The target is a bacterial polymerase beta nucleotidyltransferase domain-containing protein.

Target sequence: MSKIYTVPELQSVLSPIFRANGVRKATLFGSYAKGVATASSDVDLLVDSGLRGLAFFGLLEQVTEALDTPVDLIDVSQVETGSEIAREIQKSGVALFEQ

Starting nanobody, numbered sequentially along the chain: EVQLVESGGGLVQPGGSLRLSCAASGRIISINASAWYRQAPGKGRELVAGITSDGSTEYADSVKGRFTISRDNAKNTLYLQMNSLRPEDTAVYYCAAIIQIPDDRYPGRIKNPLYWGQGTLVTVSS

In silico complex, binder last:
Amino acid sequence: MSKIYTVPELQSVLSPIFRANGVRKATLFGSYAKGVATASSDVDLLVDSGLRGLAFFGLLEQVTEALDTPVDLIDVSQVETGSEIAREIQKSGVALFEQ
Amino acid sequence: EVQLVESGGGLVQPGGSLRLSCAASGRIISINASAWYRQAPGKGRELVAGITSDGSTEYADSVKGRFTISRDNAKNTLYLQMNSLRPEDTAVYYCAAIIQIPDDRYPGRIKNPLYWGQGTLVTVSS
């Protein structure tokens, strides 16, 4: 059953996973960052991880399992400067984790 | 709706072989990375084998040399060839994939959600 997480709950659940995977920074965006998330909302996360391939797969698997809700996980390398998503993150992103 | 459906599980004797398939369907741009996991009774889920879009593979030590992961991009299908099966390979096998789909919230953006199949049971017993 999906729940609506608070930012502190997201920090508590995700920080050990980010630390274990060498994630340097994580930023929440989307409906959660804007405070309008519903039970059907993705948890949208921007990470600076340095991970690729199966290591990134593993990070996404661990996050998805821990939250038991849809997760949209992107790495900073996937975000194009000047894109709509870059502007949204800059405007309303919420820091979750920094090493 | 994107779905992953496993098939090919069943009962097999020790030393036998099975080939598992996992077919992806729905509004899919591409499959980024995919993997087989398994969960034996009373144990946690473990990675068995993974494959990236560039063809790089990884295997759990317990299956190296016996199992081969592969994929058919034209069919959006992932395979696990399991040879020289042992009783300890008995588990429910799950496919998982990071699948690129359109993100309708941001024109031109692709998101990469993780999808799971429902699992297929493999029993290795004499």

All structures here are computed, so every effect on binding is a prediction rather than a measurement.

The first candidate, Tyr106→Arg in CDR3, ranks far worse than the starting design. The tyrosine lies against the target's helical residues Glu84, Ile85 and Glu88 and hydrogen-bonds to Glu88. Arginine might seem suited to this acidic patch, but no reliable bound structure emerges, which suggests that charge cannot replace the ring's packing.

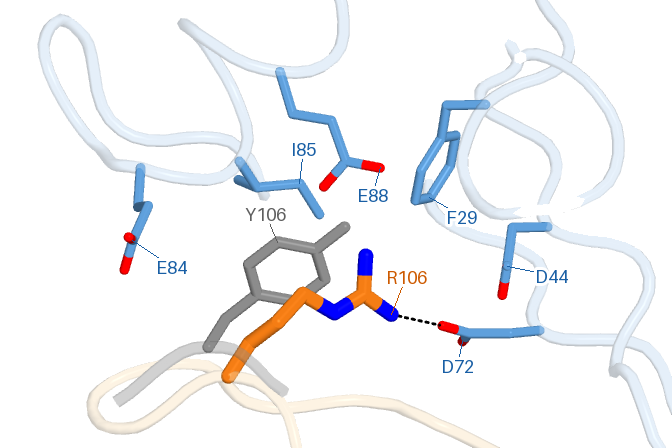
Tyr106→Arg is shown with the old side chain in gray, the new one in orange and target residues, including Glu84, Ile85 and Glu88, in blue. Each close-up shows one of several predicted models, with close polar atoms joined by dashes; some don't hold up in repeat predictions, and the text doesn't count them.

With Ala96→Ile + Leu114→Ile, both in CDR3, the modelled interaction gets much weaker. Both original residues touch target Phe57, and the leucine also reaches Leu60 and Glu61 on the same helix. The candidate cannot be placed with confidence. Branching near the backbone may fit poorly here, although either substitution could be responsible.

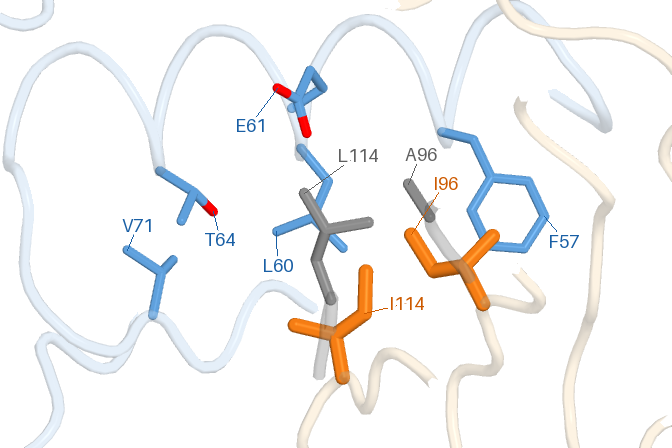
Ala96→Ile + Leu114→Ile is shown with target Phe57, Leu60 and Glu61.

Ile110→Pro + Asn112→Gln, also in CDR3, is predicted to bind better and becomes the running best. Position 110 has no stable target contact before or after. Where Asn112 only grazes the target, glutamine hydrogen-bonds to target Gln78 and the backbone of Leu73, and binder Tyr106 gains packing on target Phe29. The longer amide's reach plausibly explains the gain, but proline may also help by stiffening the loop.

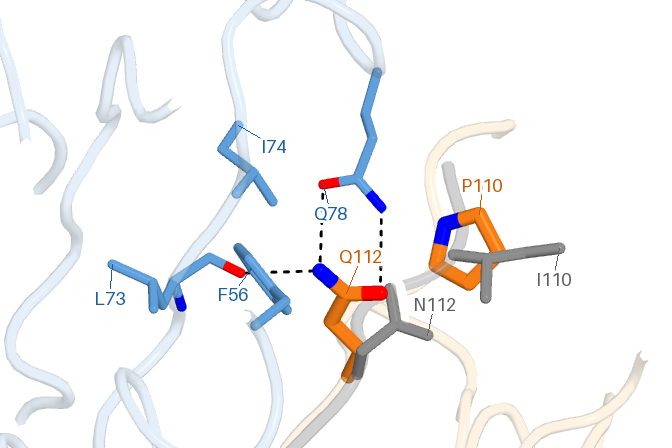
Ile110→Pro + Asn112→Gln is shown with target Leu73, Ile74 and Gln78.

The CDR3 pair Arg105→Ser + Leu114→Tyr ranks far below the running best and yields no dependable complex. Serine cannot keep the arginine's salt bridges to target Asp44 and Asp72, while tyrosine adds bulk where leucine meets target Phe57, Leu60 and Glu61. This candidate alone does not separate the two effects.

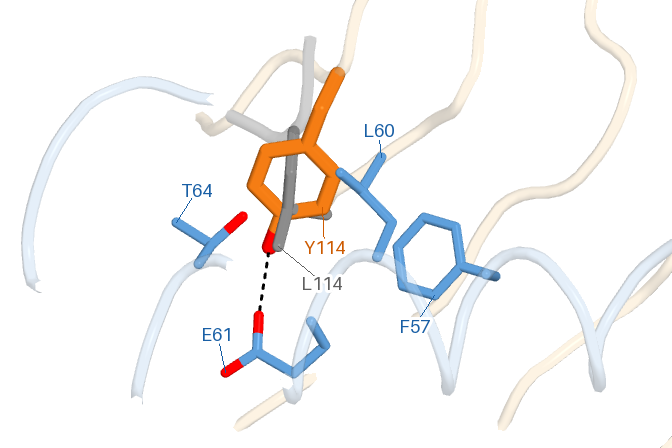
Leu114→Tyr is shown with target Phe57, Leu60, Glu61 and Thr64.

Ser34→Phe in CDR1 leaves predicted binding about the same and is not kept. Like serine, phenylalanine only brushes target Leu54 and Phe57, so the added hydrophobic surface apparently goes unused.

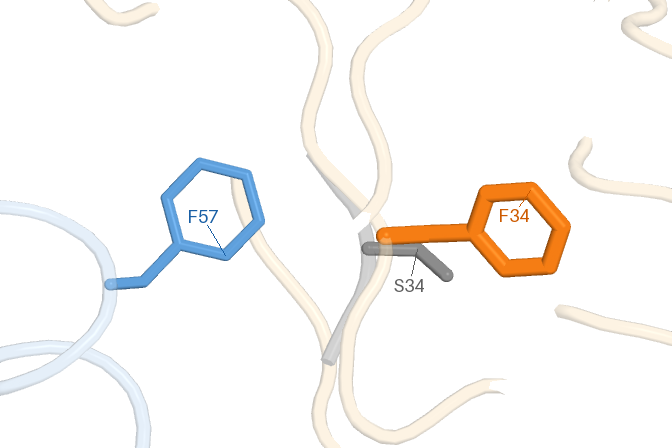
Ser34→Phe is shown with target Phe57.

Pro113→Val in CDR3 is predicted to bind worse. Proline makes marginal contact with target Leu60 and Val71, and valine only with Val71, while binder Lys111 gains packing on target Asp72. These small shifts do not explain the decline.

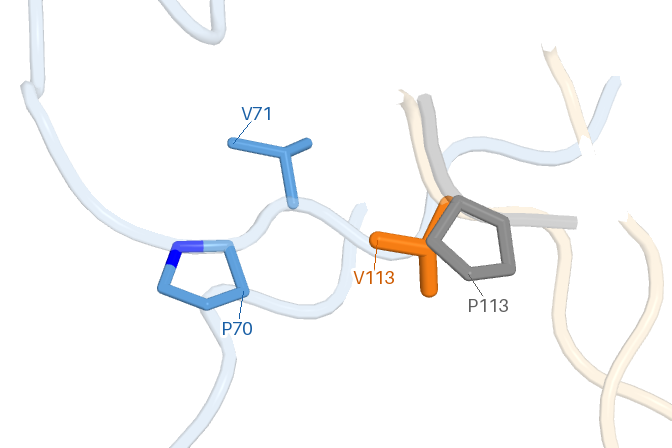
Pro113→Val is shown with target Pro70 and Val71.

After Thr52→Tyr in CDR2, the modelled interaction is far weaker. Threonine rests against target Gly53 and Leu54, whereas tyrosine keeps only the Gly53 contact. The ring is probably too large to settle where the compact side chain fits.

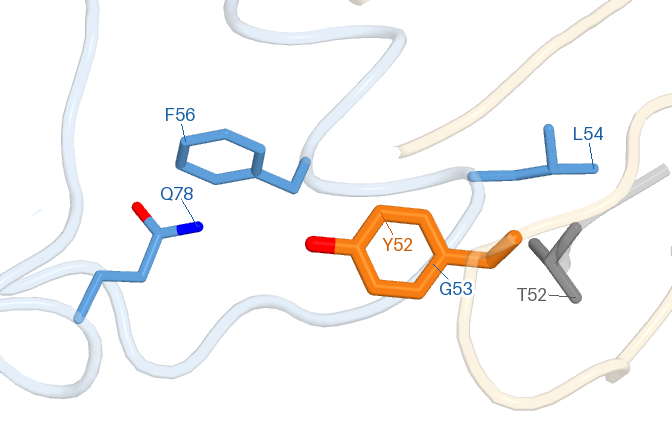
Thr52→Tyr is shown with target Gly53 and Leu54.

Pro113→Lys ranks far better and is carried forward. In place of proline's glancing contacts, lysine packs against target Asp42 and Asp72 and forms a salt bridge with Asp42. Binder Ile98, Arg109 and Lys111 gain packing on target Phe56, Phe29 and Asp72, respectively, although binder Trp116 loses target Glu61. Given the result with valine, the benefit seems to come from a long, positive side chain reaching the acidic patch, rather than simply from removing proline.

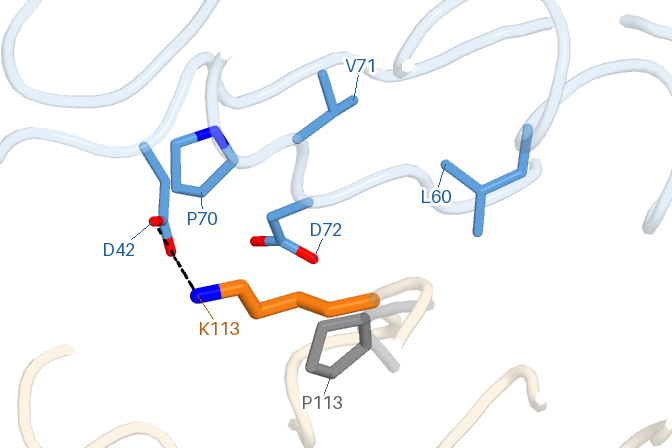
Pro113→Lys is shown with target Asp42, Val71 and Asp72.

Ala33→Thr in CDR1 makes the modelled interaction stronger and joins the running best. Alanine touches only target Phe57, while threonine also covers Gly53 and Leu54. Nearby, binder Ala96 gains contact with target Phe57, and binder Thr52 gives up target Leu54. The modest increase in size appears to fill spare room at the start of this target helix.

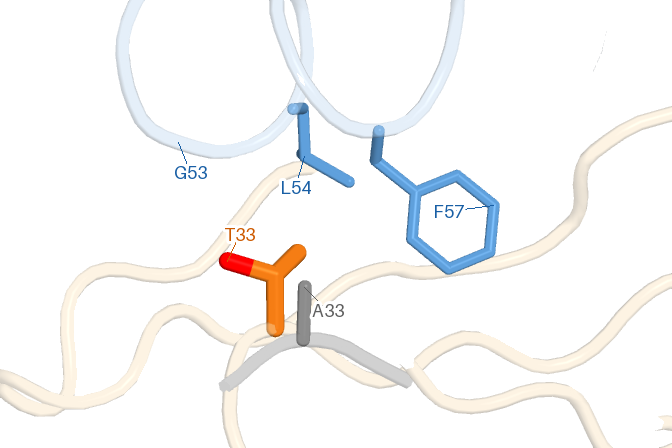
Ala33→Thr is shown with target Gly53, Leu54 and Phe57.

Gly50→Glu in CDR2 is predicted to bind much worse. Glutamate packs against target Leu54, which glycine scarcely reaches, and binder Tyr106 picks up target Glu84. However, binder Thr33 loses target Gly53 and Leu54, and binder Thr52 also loses Gly53. A larger, charged group beside this nonpolar patch probably displaces its neighbours and is costly to shield from water.

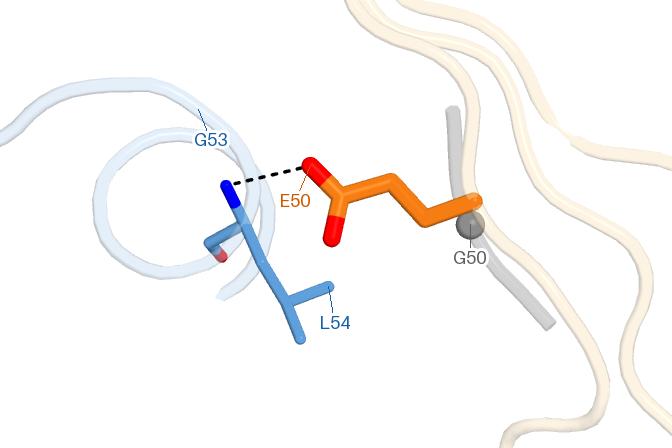
Gly50→Glu is shown with target Gly53 and Leu54.

Glu58→Ala + Arg109→Asn, in CDR2 and CDR3, ranks about level with the running best, which stays unchanged. Alanine retains only a trace of glutamate's contact with target Leu54. Asparagine still touches target Ile85 but lacks the arginine's packing on Phe29 and salt bridge to Asp72, while binder Tyr106 gains target Glu84. The lost contacts appear dispensable, unless the two substitutions offset each other.

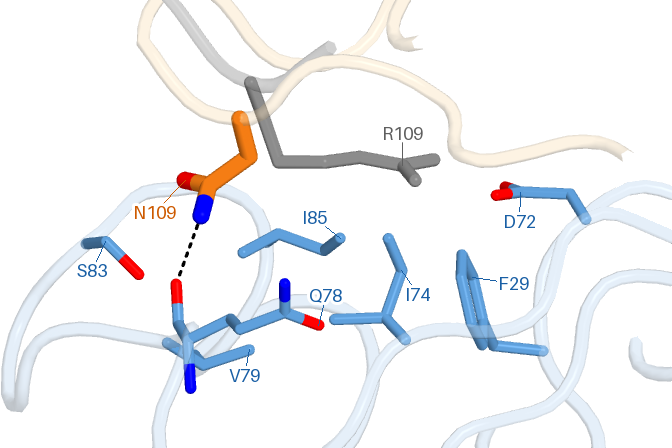
Arg109→Asn is shown with target Phe29, Asp72 and Ile85.

With Ala35→Leu in CDR1, predicted binding is essentially unchanged, and alanine stays. Leucine keeps the contact with target Phe57 and adds Leu54. In the binder framework, Tyr37 gains a hydrogen bond to target Glu61, and Trp116 packs against that same residue. There seems to be room for a larger side chain, but the extra contacts bring no net benefit.

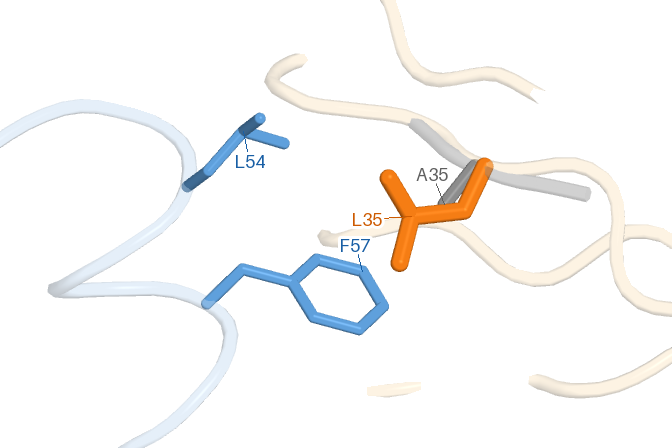
Ala35→Leu is shown with target Leu54 and Phe57.

Glu58→Arg ranks about the same as the running best and is set aside. Either side chain lies against target Leu54. Together with the earlier alanine, this reversal suggests that charge matters little at binder position 58.

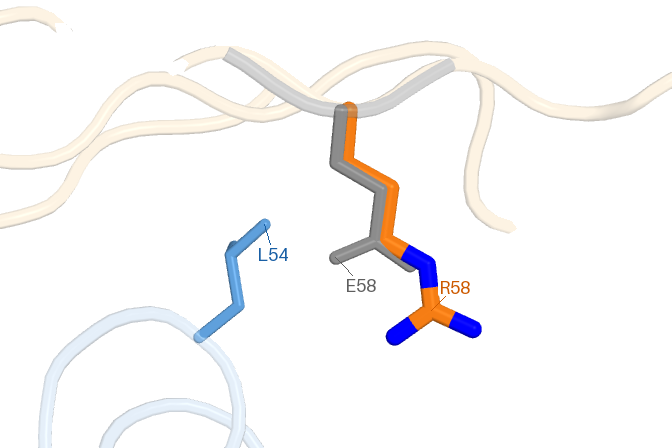
Glu58→Arg is shown with target Leu54.

Ala96→Trp in CDR3 weakens the modelled interaction sharply, leaving no trustworthy bound arrangement. The alanine methyl group sits directly against target Phe57, where an indole ring probably cannot fit. Tight space would also be consistent with the earlier pair that placed isoleucine here.

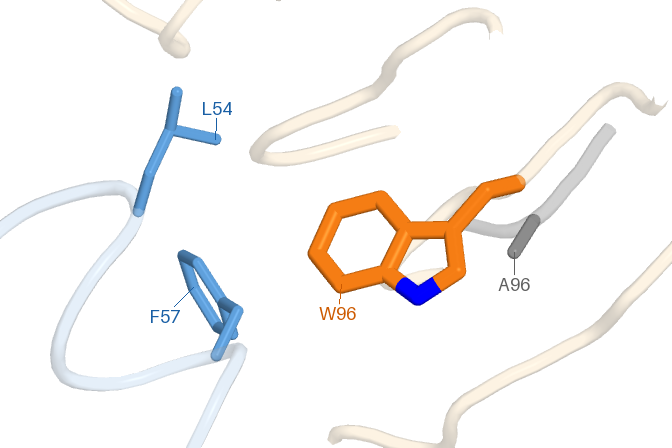
Ala96→Trp is shown with target Leu54 and Phe57.

The candidate carrying Gln112→Phe is predicted to bind far worse. In the running best, the glutamine's backbone hydrogen-bonds to target Asp72 and the Leu73 backbone, while its side chain bonds to target Gln78 and the Leu73 backbone. Phenylalanine gives no confidently placed complex, probably because its ring cannot make the side-chain bonds and crowds the loop where it meets the target strand.

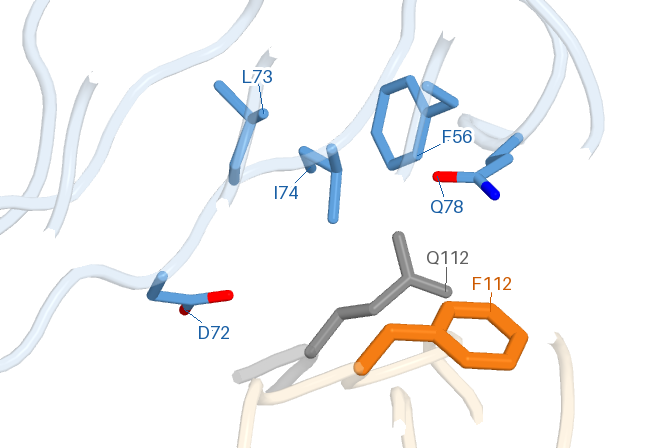
Gln112→Phe is shown with target Asp72, Leu73 and Gln78.

Leu114→Tyr on its own makes little difference to the ranking and is not adopted. Tyrosine preserves leucine's contacts with target Phe57, Leu60 and Glu61, reaches Thr64 and hydrogen-bonds to Glu61. Binder Tyr37 and Tyr106 also gain contacts, but binder Thr33 loses target Gly53 and binder Lys113 loses target Asp72. This tolerance points to Arg105→Ser as the likely cause of the earlier pair's large drop, although the running best has changed since then.

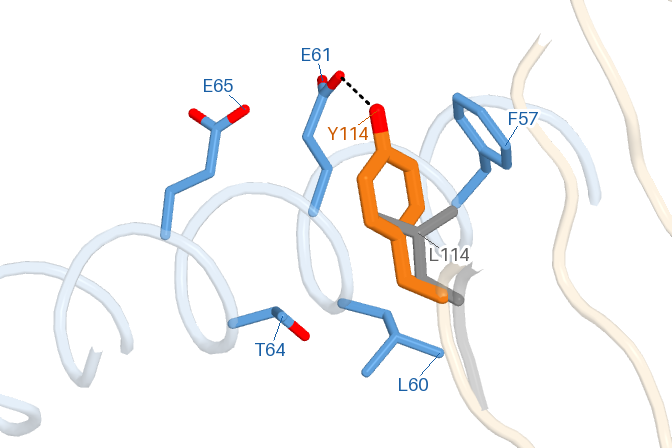
Leu114→Tyr is shown with target Phe57, Leu60, Glu61 and Thr64.

Gln112→Asn + Lys113→Leu ranks worse. The shorter asparagine keeps the hydrogen bonds to target Asp72 and Leu73 but misses Gln78. Leucine lies along target Pro70, Val71 and Asp72 and cannot form the salt bridge to Asp42. Nonpolar packing apparently fails to make up for the lost polar contacts, though the cost cannot be divided between the substitutions.

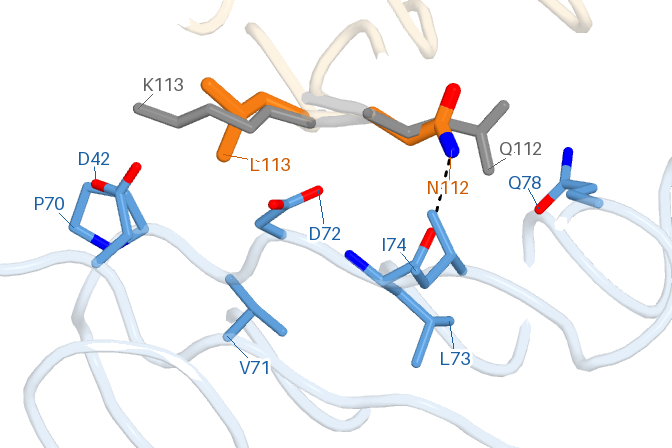
Gln112→Asn + Lys113→Leu is shown with target Asp42, Asp72, Leu73 and Gln78.

With Ile98→Tyr in CDR3, the modelled interaction gets far weaker. Tyrosine retains isoleucine's packing on target Phe56, Phe57 and Leu60 and adds a hydrogen bond to the Leu73 backbone. Binder Lys111 and Leu114 gain packing too, but binder Thr33, Ala96 and Arg109 lose target Gly53, Phe57 and Phe29, respectively. The larger ring may wedge the surfaces apart, although the contacts alone do not account for so large a drop.

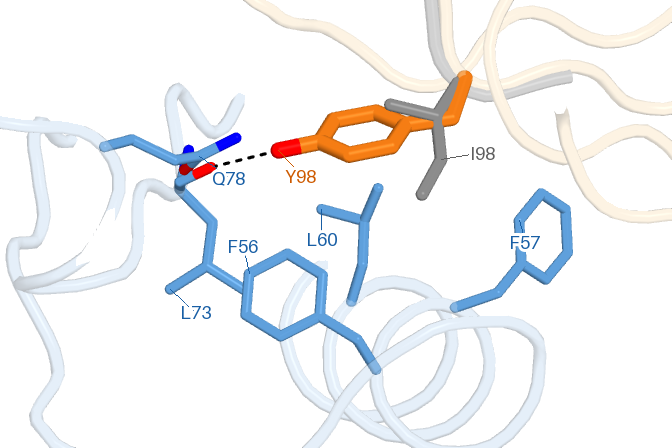
Ile98→Tyr is shown with target Phe56, Phe57, Leu60 and Leu73.

The best design overall carries Ala33→Thr + Ile110→Pro + Asn112→Gln + Pro113→Lys. It is predicted to bind far better than the starting nanobody, and its interface is modelled with confidence.

Final sequence: EVQLVESGGGLVQPGGSLRLSCAASGRIISINTSAWYRQAPGKGRELVAGITSDGSTEYADSVKGRFTISRDNAKNTLYLQMNSLRPEDTAVYYCAAIIQIPDDRYPGRPKQKLYWGQGTLVTVSS

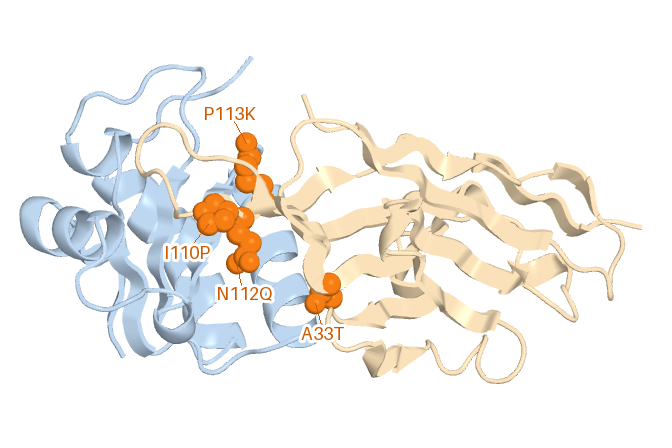
The whole final complex is shown with the target in pale blue, the binder in pale orange and the side chains that differ from the start as orange spheres.

The predictions favor a binder that pairs polar contacts in CDR3 with closely sized packing on the target helix around Phe57. Target Asp42, Asp44 and Asp72 call for long, positive side chains, supplied by binder Arg105, Lys111 and Lys113, with the clearest evidence at position 113. At binder position 112, glutamine is favored, linking the backbone of target Leu73 to Gln78; it arrives together with Pro110, whose own contribution is unresolved. Binder position 106 prefers tyrosine to arginine against target Phe29, Ile85 and Glu88, so positive charge does not suit every acidic patch.

On the largely nonpolar target surface from Gly53 to Leu60, the predictions favor compact binder residues: threonine at 33 and 52, glycine at 50, alanine at 96 and isoleucine at 98. Leucine or tyrosine serves at 114, and framework Arg45, never varied, forms salt bridges with target Glu61 and Glu65. Binder positions 34, 35, 58 and probably 109 tolerate the substitutions tried without gain. The changes to avoid are large aromatic side chains at 52, 96, 98 and 112, glutamate at 50, arginine at 106 and, on less direct evidence, loss of the positive charge at 105 or 113. Added contacts bring no predicted advantage by themselves, especially when the new side chain disturbs its neighbours' packing.